# Antibody substitutions against an SH3b domain-containing protein

The target is an SH3b domain-containing protein from Lactiplantibacillus plantarum.

Target sequence: MVNASSSGSTTNESGNYTFKTATNIRTAPSTSASIVGQYNAGDTVHYIGKVVADGYTWLKYVGASGATRYVAVVN

Starting antibody Fv, with heavy (H:) and light (L:) chains each numbered sequentially: VH: QVQLVQSGAEVKKPGESLKISCKGSGYTFTSYPIGWVRQKPGKGLEWVGIIDPGESTIRYSPSFQGLVTFSADKSSSTAYLQWSSLQASDTAIYYCARADDKGSNRGMDVWGQGTTVTVSS VL: QSVLTQPPSASGTPGQRVTISCSGGSSNIGIFAVNWYQQLPATAPKLLIYNNNKRPSGVSDRFSGSKSGTSASLAISGLQSVDEADYFCAAHSTDDNPYLFGGGTKLTVL

This is the structural model for those sequences.
Amino acid sequence: MVNASSSGSTTNESGNYTFKTATNIRTAPSTSASIVGQYNAGDTVHYIGKVVADGYTWLKYVGASGATRYVAVVN
Amino acid sequence: QVQLVQSGAEVKKPGESLKISCKGSGYTFTSYPIGWVRQKPGKGLEWVGIIDPGESTIRYSPSFQGLVTFSADKSSSTAYLQWSSLQASDTAIYYCARADDKGSNRGMDVWGQGTTVTVSS
Amino acid sequence: QSVLTQPPSASGTPGQRVTISCSGGSSNIGIFAVNWYQQLPATAPKLLIYNNNKRPSGVSDRFSGSKSGTSASLAISGLQSVDEADYFCAAHSTDDNPYLFGGGTKLTVL
């Protein structure tokens, strides 16, 4: 069923993003969520969604093992 | 010292079951996925799949989906690869490796010594 | 179907620089970092290069990696007889097989 909540906080989209700077990988779209790793400048992620939360845009992706990950992006 | 120690060589007949093990030590077992890699005699490396004991997630290569099962025991820091019914084409060395899917993809940075599985009539 | 293609063999003489290519596509190398593994005879593979061009601790700076577009390259400078091994590239993929190994390159030191 269609998601009726469309306040601009969450979108489903896919794309590739190349990081400009070291970026923490988190378990939720929040700066207080656990950090499980880090991308370096020049690394690329294939994201499957975006979330606007906690003052940032977060890219959502799924790791090789199937776990969901979030990275905050700098515009 | 980070180590992965695998169970010993196995000689089996077609149709038999098998469970081989990969014990991690020197690191927090639940912080890293374990990848499984097959190498048939004289051939290259094939990704079998990956298990994340901390996230309780599993992913199989399509070529192995339905043919093998991964499991892990957090209390013994051990990952397992098992077959319900071996075939001669399963004859290979099977490696476990500590994987990192949590960033710049640091690859499989620590490997077990391999378990040789021989399946013949 | 995603494939990483490597030459089946490569050769060089001691002291030379040799390169090993790895060709992929837009769903793998075009997006994701490339790793390289060295497999000495009768041993487990060893991580040689990660994240396109980074060396783990203990790997000689004679080994270097690079990536351009959908292709990657491993270079070995100052070739030594101990470099005789199989070399595999690897990358994640967005296709149905989420991690790919190249077919491997057997390096012979003449």

All structures and binding effects here are computational predictions, and none is an experimental measurement.

## Round 1: phenylalanine in place of H:Asp101, glutamine in place of L:Phe32

H:Asp101, in CDR-H3, lies against target Gly63 and Ala64 and hydrogen-bonds to the Ala64–Ser65 backbone and the Ser65 side chain (unprefixed residues are always the target's). L:Phe32, in CDR-L1, rests on His46.

The modelled interaction gets much weaker, and the starting design remains the incumbent. The variant cannot be placed reliably. Phenylalanine's side chain cannot accept the aspartate's hydrogen bonds, a plausible cause, though the glutamine may contribute.

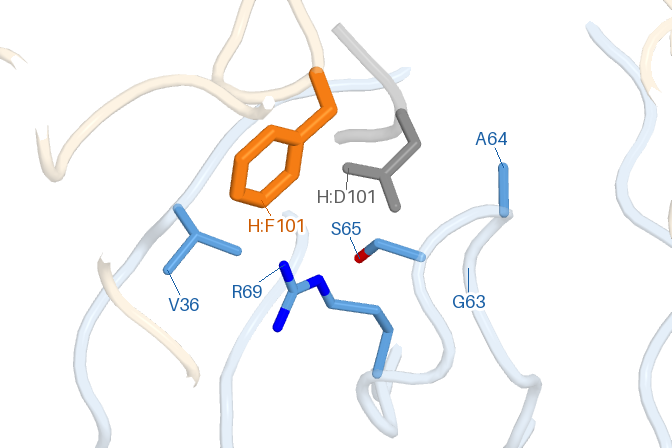
Phenylalanine in place of H:Asp101 near Ala64, Ser65 and Arg69, with the old side chain gray, the new one orange and target residues blue. Each close-up shows one of several predicted models, with close polar atoms joined by dashes; some don't hold up in repeat predictions, and the text doesn't count them.

## Round 2: valine in place of H:Ile50, leucine in place of L:Phe32

H:Ile50, in CDR-H2, contacts the target loop residues Ala64 and Ser65, while L:Phe32 rests on His46.

This pair is predicted to bind far better and becomes the incumbent. In a shifted pose, L:Leu32 meets Ile48 and Val62, and H:Val50 only grazes Ser65. H:Pro33, H:Glu55 and H:Ala99 gain packing contacts, while H:Thr57 loses its hydrogen bonds to Ser65. Smaller aliphatic side chains may let the antibody settle more closely, but neither substitution is tested alone.

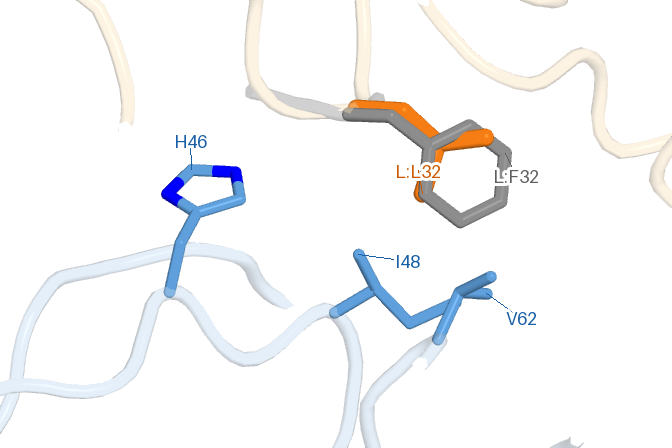
Leucine in place of L:Phe32, with His46, Ile48 and Val62.

## Round 3: serine in place of H:Lys102, valine in place of L:His92

H:Lys102, in CDR-H3, touches Val36 and bonds backbone to backbone with Gln38, but its positive charge sits near Arg69. L:His92, in CDR-L3, contacts Val62 and Gly66 and hydrogen-bonds to the Gly63–Ala64 backbone.

The variant comes out ahead in the prediction, and both substitutions carry forward. The pose shifts again: H:Ser102 skims Ile25, Val36 and Gly37, and L:Val92 fits against Val62 and Ala64. H:Glu55 trades its Arg69 salt bridge for a bond to the Ser34 backbone. Less charge repulsion and a better nonpolar fit could both help.

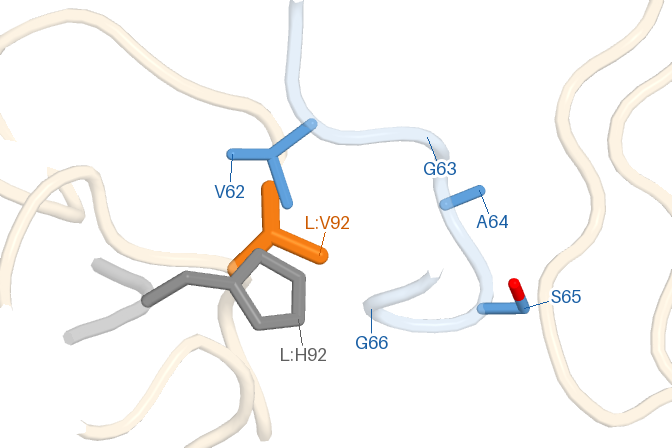
Valine in place of L:His92 beside the stretch from Val62 to Gly66.

## Round 4: arginine in place of H:Gly107, glutamate in place of L:Ile31

H:Gly107, in CDR-H3, just reaches Ala64, and L:Ile31, in CDR-L1, leans on His46.

By the score, the result is far inferior to the incumbent. No dependable pose emerges. Arginine may crowd the target loop, or glutamate may be a poor replacement for a nonpolar contact.

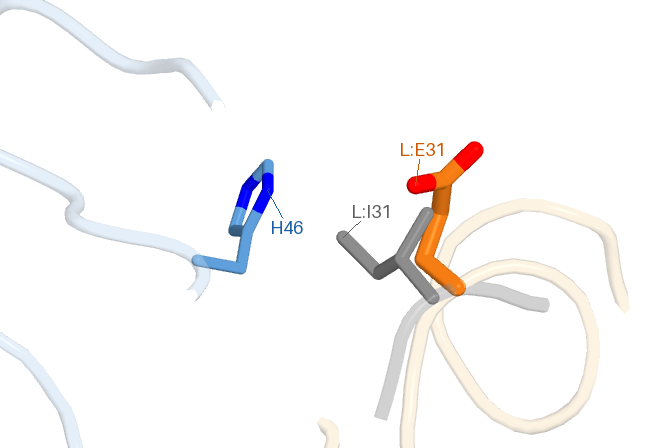
Glutamate in place of L:Ile31, with His46.

## Round 5: glutamine in place of H:Ser31, threonine in place of H:Asp101

H:Ser31, in CDR-H1, brushes Val36. In the incumbent, H:Asp101 has its hydrogen bonds to Ala64 and Ser65 and also a salt bridge with Arg69.

Predicted binding falls sharply. The complex has no trustworthy arrangement. Threonine is polar but uncharged and branched, so it probably cannot reproduce the aspartate's network; the glutamine's share is unknown.

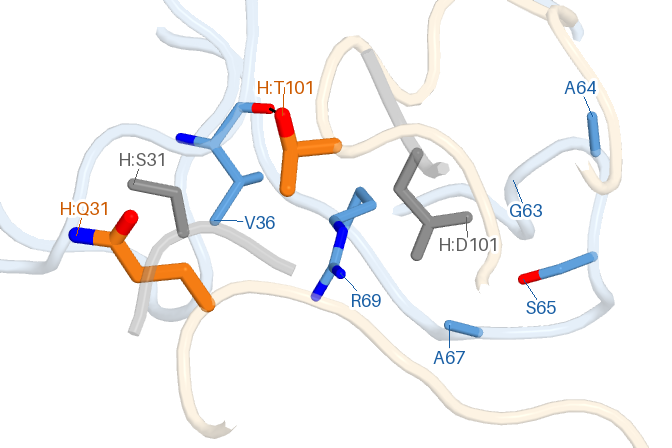
Threonine in place of H:Asp101 and glutamine in place of H:Ser31, with Val36, Ala64, Ser65 and Arg69.

## Round 6: phenylalanine in place of H:Asp101, leucine in place of H:Asn105

H:Asp101 links the Ala64–Ser65 loop to Arg69. Further along CDR-H3, H:Asn105 hydrogen-bonds to Tyr39 and touches Ala64.

The pair lands far behind in the prediction. Its placement is uncertain, as in round 1, which shares only the phenylalanine substitution. That repetition suggests a hydrophobic ring does not suit this polar site.

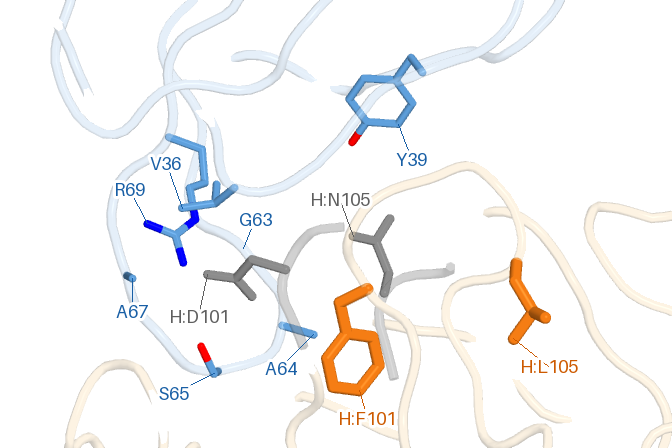
Phenylalanine in place of H:Asp101 and leucine in place of H:Asn105, with Tyr39, Ala64, Ser65 and Arg69.

## Round 7: asparagine in place of H:Ser102, leucine in place of L:Pro98

H:Ser102 makes light contact with Ile25, Val36 and Gly37, and L:Pro98, in CDR-L3, sits against Gly66.

The modelled interaction weakens greatly. H:Asn102 does hydrogen-bond to Arg69, but L:Leu98 finds no lasting partner, and the shifted pose separates framework H:Trp47 from Gly66 and H:Val50 from Ala67. The new bond evidently does not offset the other changes, which may include a loop loosened by losing proline.

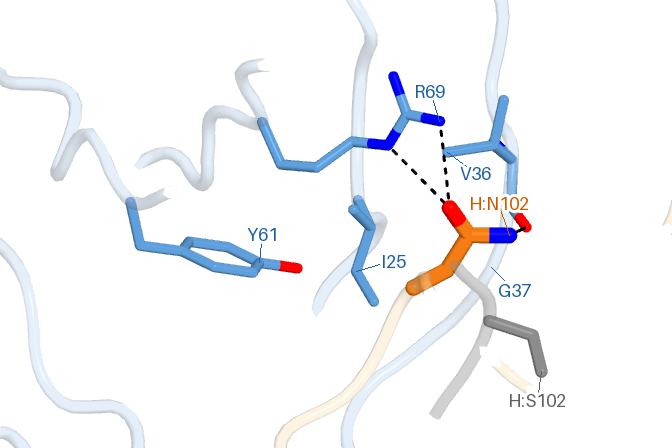
Asparagine in place of H:Ser102, with Ile25, Val36, Gly37 and Arg69.

## Round 8: tyrosine in place of H:Asp52, aspartate in place of H:Gly107

H:Asp52, in CDR-H2, touches Thr27 and forms a salt bridge with Arg69. H:Gly107 lies at the edge of Ala64.

This variant is predicted to bind much worse. No convincing pose is found. It gives up a charge partner for Arg69 and adds a side chain where there was none, and either could be costly.

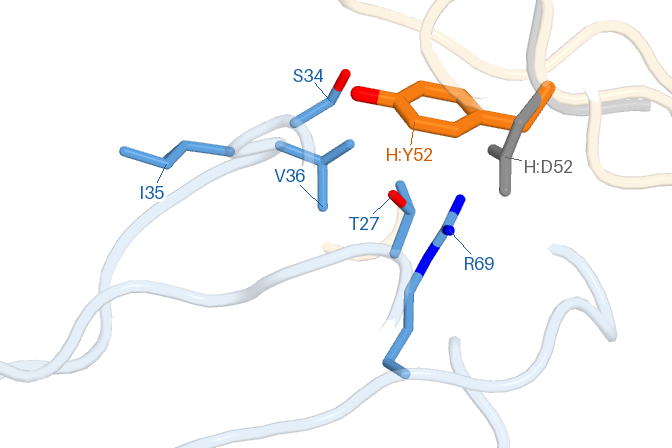
Tyrosine in place of H:Asp52, with Thr27, Ser34, Val36 and Arg69.

## Round 9: isoleucine in place of H:Val50, aspartate in place of L:Val92

H:Val50 now rests on Ala67, and L:Val92 on Val62 and Ala64.

The incumbent is far superior by the score. The restored H:Ile50 returns to Ala64 and Ser65, while L:Asp92 holds no consistent contact. The pose shifts, recovering several starting contacts and losing the H:Glu55 bonds to Ser34. A carboxylate probably suits the nonpolar Val62 surface poorly, and the larger isoleucine may favor the earlier seating.

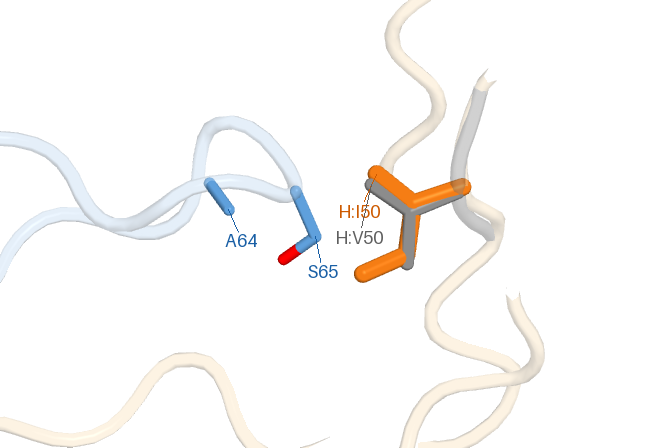
Isoleucine in place of H:Val50, with Ala64 and Ser65.

## Round 10: threonine in place of H:Pro33, aspartate in place of H:Gly107

H:Pro33, in CDR-H1, lies against Ser65, and H:Gly107 grazes Ala64.

The prediction puts this pair well behind, by a large margin. H:Thr33 only skims Ser65 and Arg69, and H:Asp107 gains no real grip on Ala64. H:Glu55 loses its bond to the Ser34 backbone and L:Tyr99 its contact with Ser65. These changes do not fully explain the drop; an unpaired charge at H:107 may contribute.

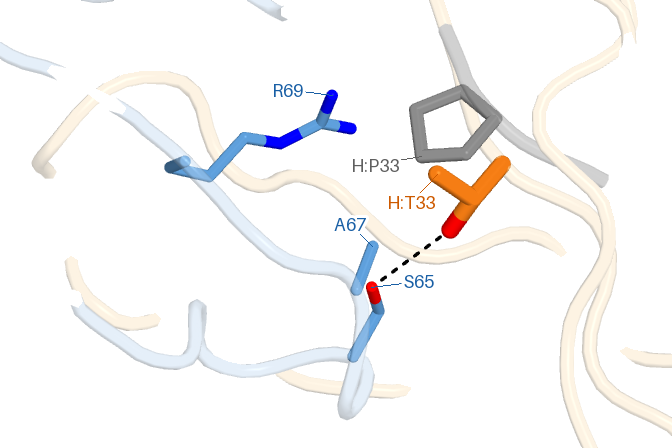
Threonine in place of H:Pro33, with Ser65, Ala67 and Arg69.

## Round 11: isoleucine in place of H:Gly103, leucine in place of H:Gly107

Both glycines belong to CDR-H3. H:Gly103 brushes Ile25, Gln38 and Tyr39, and H:Gly107 brushes Ala64.

Modelled binding gets much weaker. The antibody has no reliable position on the target. Glycine permits close approaches and backbone angles that bulky residues do not, so sparse contacts need not mean spare room.

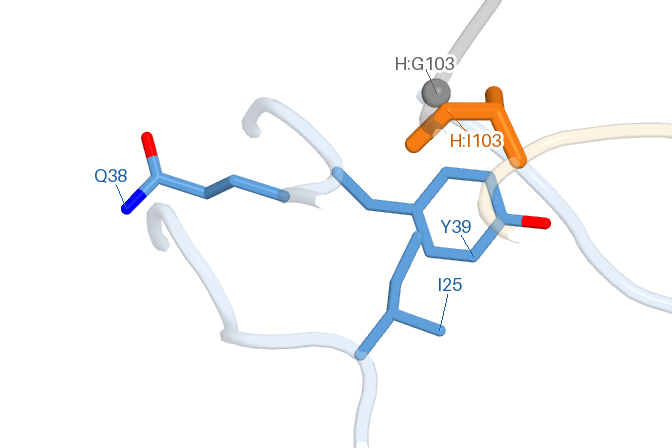
Isoleucine in place of H:Gly103, with Ile25, Gln38 and Tyr39.

## Round 12: threonine in place of H:Ser31, asparagine in place of H:Asp101

H:Ser31 has slight contact with Val36, while H:Asp101 bonds to Ala64, Ser65 and Arg69.

The variant is far inferior by the score. In a shifted pose, H:Thr31 has no stable contact and H:Asn101 only hydrogen-bonds to Arg69, leaving the target loop. Asparagine is nearly aspartate's shape, which suggests that the carboxylate itself matters, although the threonine also changes here.

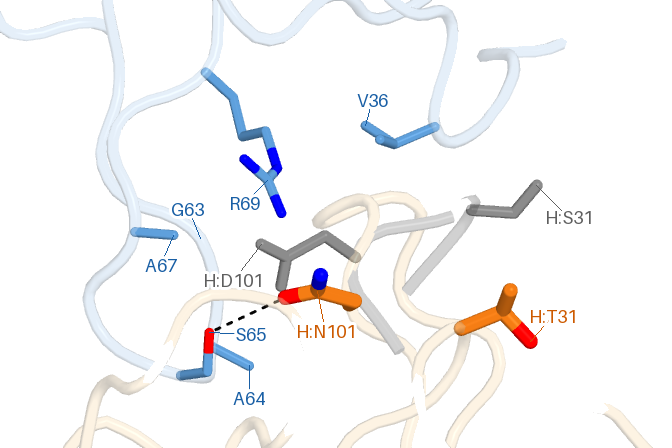
Asparagine in place of H:Asp101 and threonine in place of H:Ser31, with Val36, Ala64, Ser65 and Arg69.

## Round 13: glutamate in place of H:Gly107, leucine in place of L:Tyr99

H:Gly107 sits close to Ala64, and L:Tyr99, in CDR-L3, lies against Ser65.

Much worse binding is predicted. The pose is too uncertain to interpret. Losing the aromatic ring may matter, but every side chain tried so far at H:107 accompanies a large decline, pointing to a need for glycine's size or flexibility.

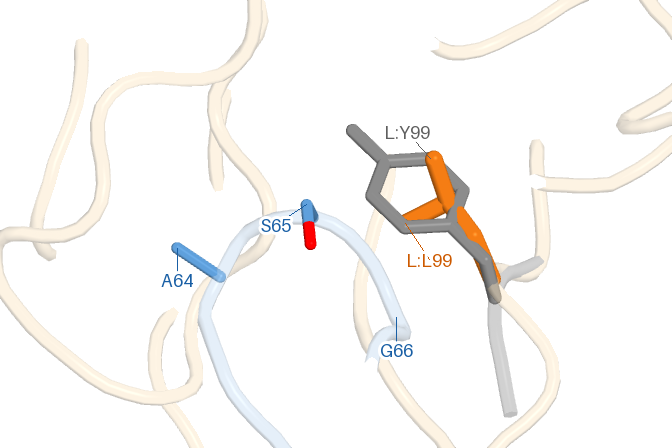
Leucine in place of L:Tyr99, with Ala64, Ser65 and Gly66.

## Round 14: glycine in place of H:Asp101, glycine in place of L:Thr94

H:Asp101 holds the target loop and Arg69, and L:Thr94, in CDR-L3, contacts Ile48.

This pair falls far behind the incumbent in the prediction. No well-defined complex results. With both side chains gone, the antibody presumably loses polar anchoring and packing at once. Excess bulk cannot be the explanation here.

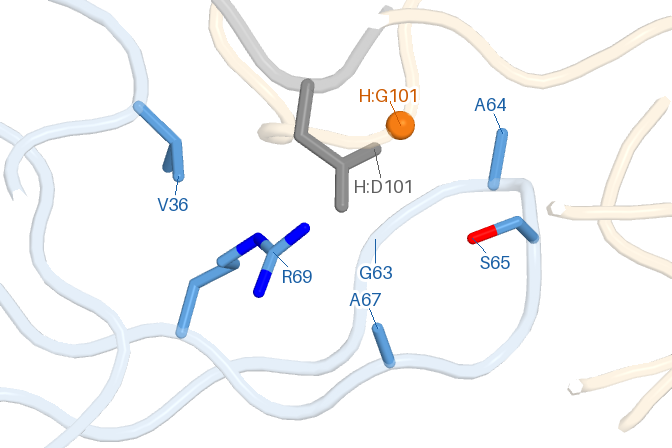
Glycine in place of H:Asp101, with Gly63, Ala64, Ser65 and Arg69.

## Round 15: tyrosine in place of H:Asp52, threonine in place of L:Leu32

H:Asp52 contacts Thr27 and pairs with Arg69. In the current pose, L:Leu32 only grazes His46.

The modelled interaction gets weaker, though less drastically than in round 8. H:Tyr52 spreads over Thr27, Ser34 and Val36 without the salt bridge, L:Thr32 has no persistent contact, and H:Asn105 leaves Ala64. The tyrosine can evidently fit, but its packing does not appear to repay the combined losses.

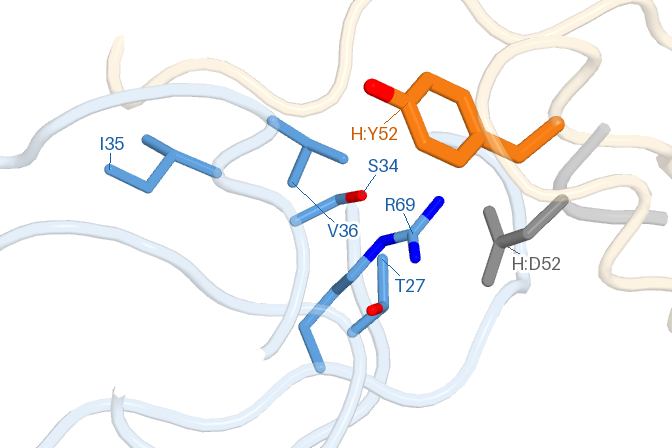
Tyrosine in place of H:Asp52 beside Thr27, Ser34, Val36 and Arg69.

## Round 16: alanine in place of H:Pro33, glycine in place of H:Asn105

H:Pro33 rests on Ser65, while H:Asn105 hydrogen-bonds to Tyr39 and touches Ala64.

The variant is predicted to bind better and takes over as the incumbent. H:Ala33 lightly touches Ser65 and Arg69, H:Gly105 skims Ala64, and the Tyr39 bond disappears. The contacts do not explain the gain; smaller residues may ease strain around the target loop. Proline is evidently dispensable, so round 10 more likely reflects the residues introduced there.

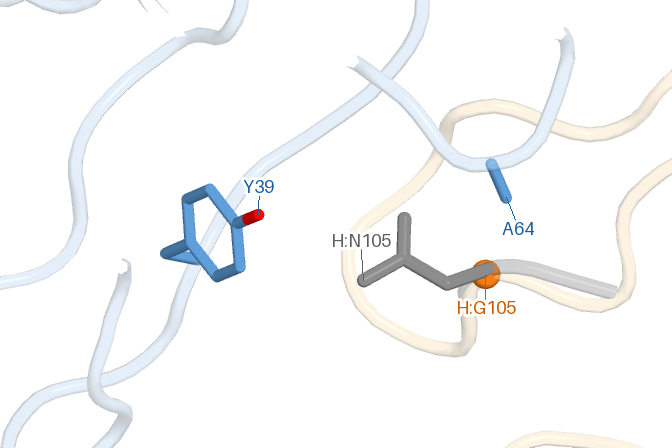
Glycine in place of H:Asn105, with Tyr39 and Ala64.

## Round 17: histidine in place of H:Asp101, isoleucine in place of H:Gly103

H:Asp101 keeps its network with Ala64, Ser65 and Arg69, and H:Gly103 now bonds backbone to backbone with Gln38.

By the score, the pair is far inferior to the new incumbent. It adopts a different pose, where H:His101 bonds to the Val36 backbone and reaches Ala64 and Ser65 through its own backbone. H:Ile103 contacts Ile25 and Tyr39. These contacts apparently cannot replace the aspartate's salt bridge and the Gln38 bond.

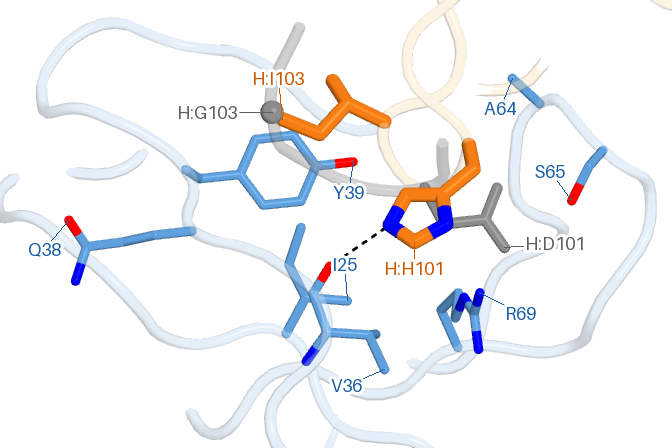
Histidine in place of H:Asp101 and isoleucine in place of H:Gly103, with Ile25, Val36, Gln38, Tyr39, Ser65 and Arg69.

## Round 18: asparagine in place of H:Glu55, leucine in place of H:Gly107

H:Glu55, in CDR-H2, hydrogen-bonds to Thr27 and to the side chain and backbone of Ser34. H:Gly107 still grazes Ala64.

Predicted binding drops steeply, and the incumbent stays. No credible pose is obtained. The shorter asparagine may not reach glutamate's partners, but the recurring trouble at H:107 could be explanation enough.

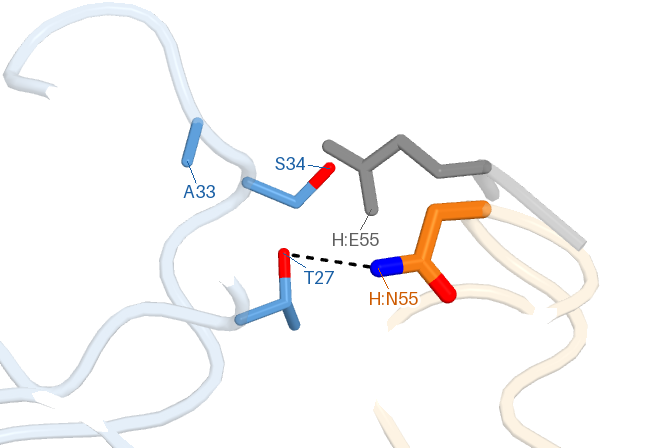
Asparagine in place of H:Glu55, with Thr27, Ala33 and Ser34.

## The final design

The round 16 design is the best overall, with a confidently modelled interface and far better predicted binding than the start. It carries H:Ala33, H:Val50, H:Ser102, H:Gly105, L:Leu32 and L:Val92.

Final sequence: VH: QVQLVQSGAEVKKPGESLKISCKGSGYTFTSYAIGWVRQKPGKGLEWVGVIDPGESTIRYSPSFQGLVTFSADKSSSTAYLQWSSLQASDTAIYYCARADDSGSGRGMDVWGQGTTVTVSS VL: QSVLTQPPSASGTPGQRVTISCSGGSSNIGILAVNWYQQLPATAPKLLIYNNNKRPSGVSDRFSGSKSGTSASLAISGLQSVDEADYFCAAVSTDDNPYLFGGGTKLTVL

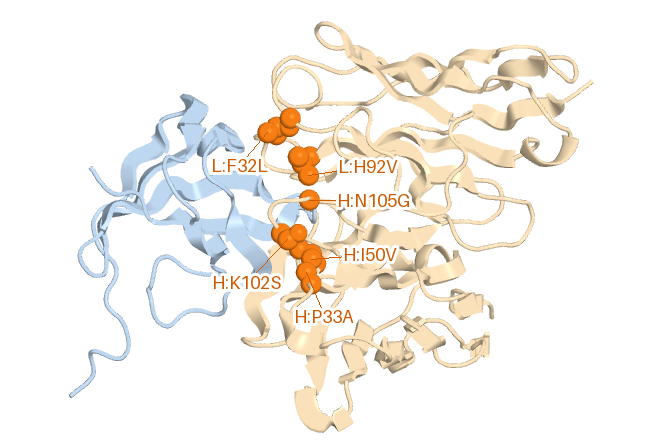
The final complex, with the target pale blue, the antibody pale orange and side chains that differ from the start as orange spheres.

## What this target wants

The predictions favor a binder that closely surrounds the target's Gly63–Gly66 turn. Aspartate at H:101 is the best-supported requirement, bonding to Ala64 and Ser65 while pairing with Arg69; every variant replacing it falls far behind. H:Trp47, H:Arg59, H:Ala99, L:Pro98 and L:Tyr99 complete the enclosure. Acidic CDR-H2 residues hold one flank, with H:Asp52 facing Arg69 and H:Glu55 bonding to Thr27 and Ser34.

Modest aliphatic side chains are favored at H:50 against Ala67, at L:92 against Val62 and Ala64, and at L:31 and L:32 against His46, while L:Thr94 covers Ile48. Small residues suit H:33, H:102 and H:105, and glycine suits H:103 and H:107.

The predictions argue against enlarging those two glycines, placing positive charge near Arg69, or putting a carboxylate against Val62. Because substitutions always come in pairs, these single-position preferences remain inferences.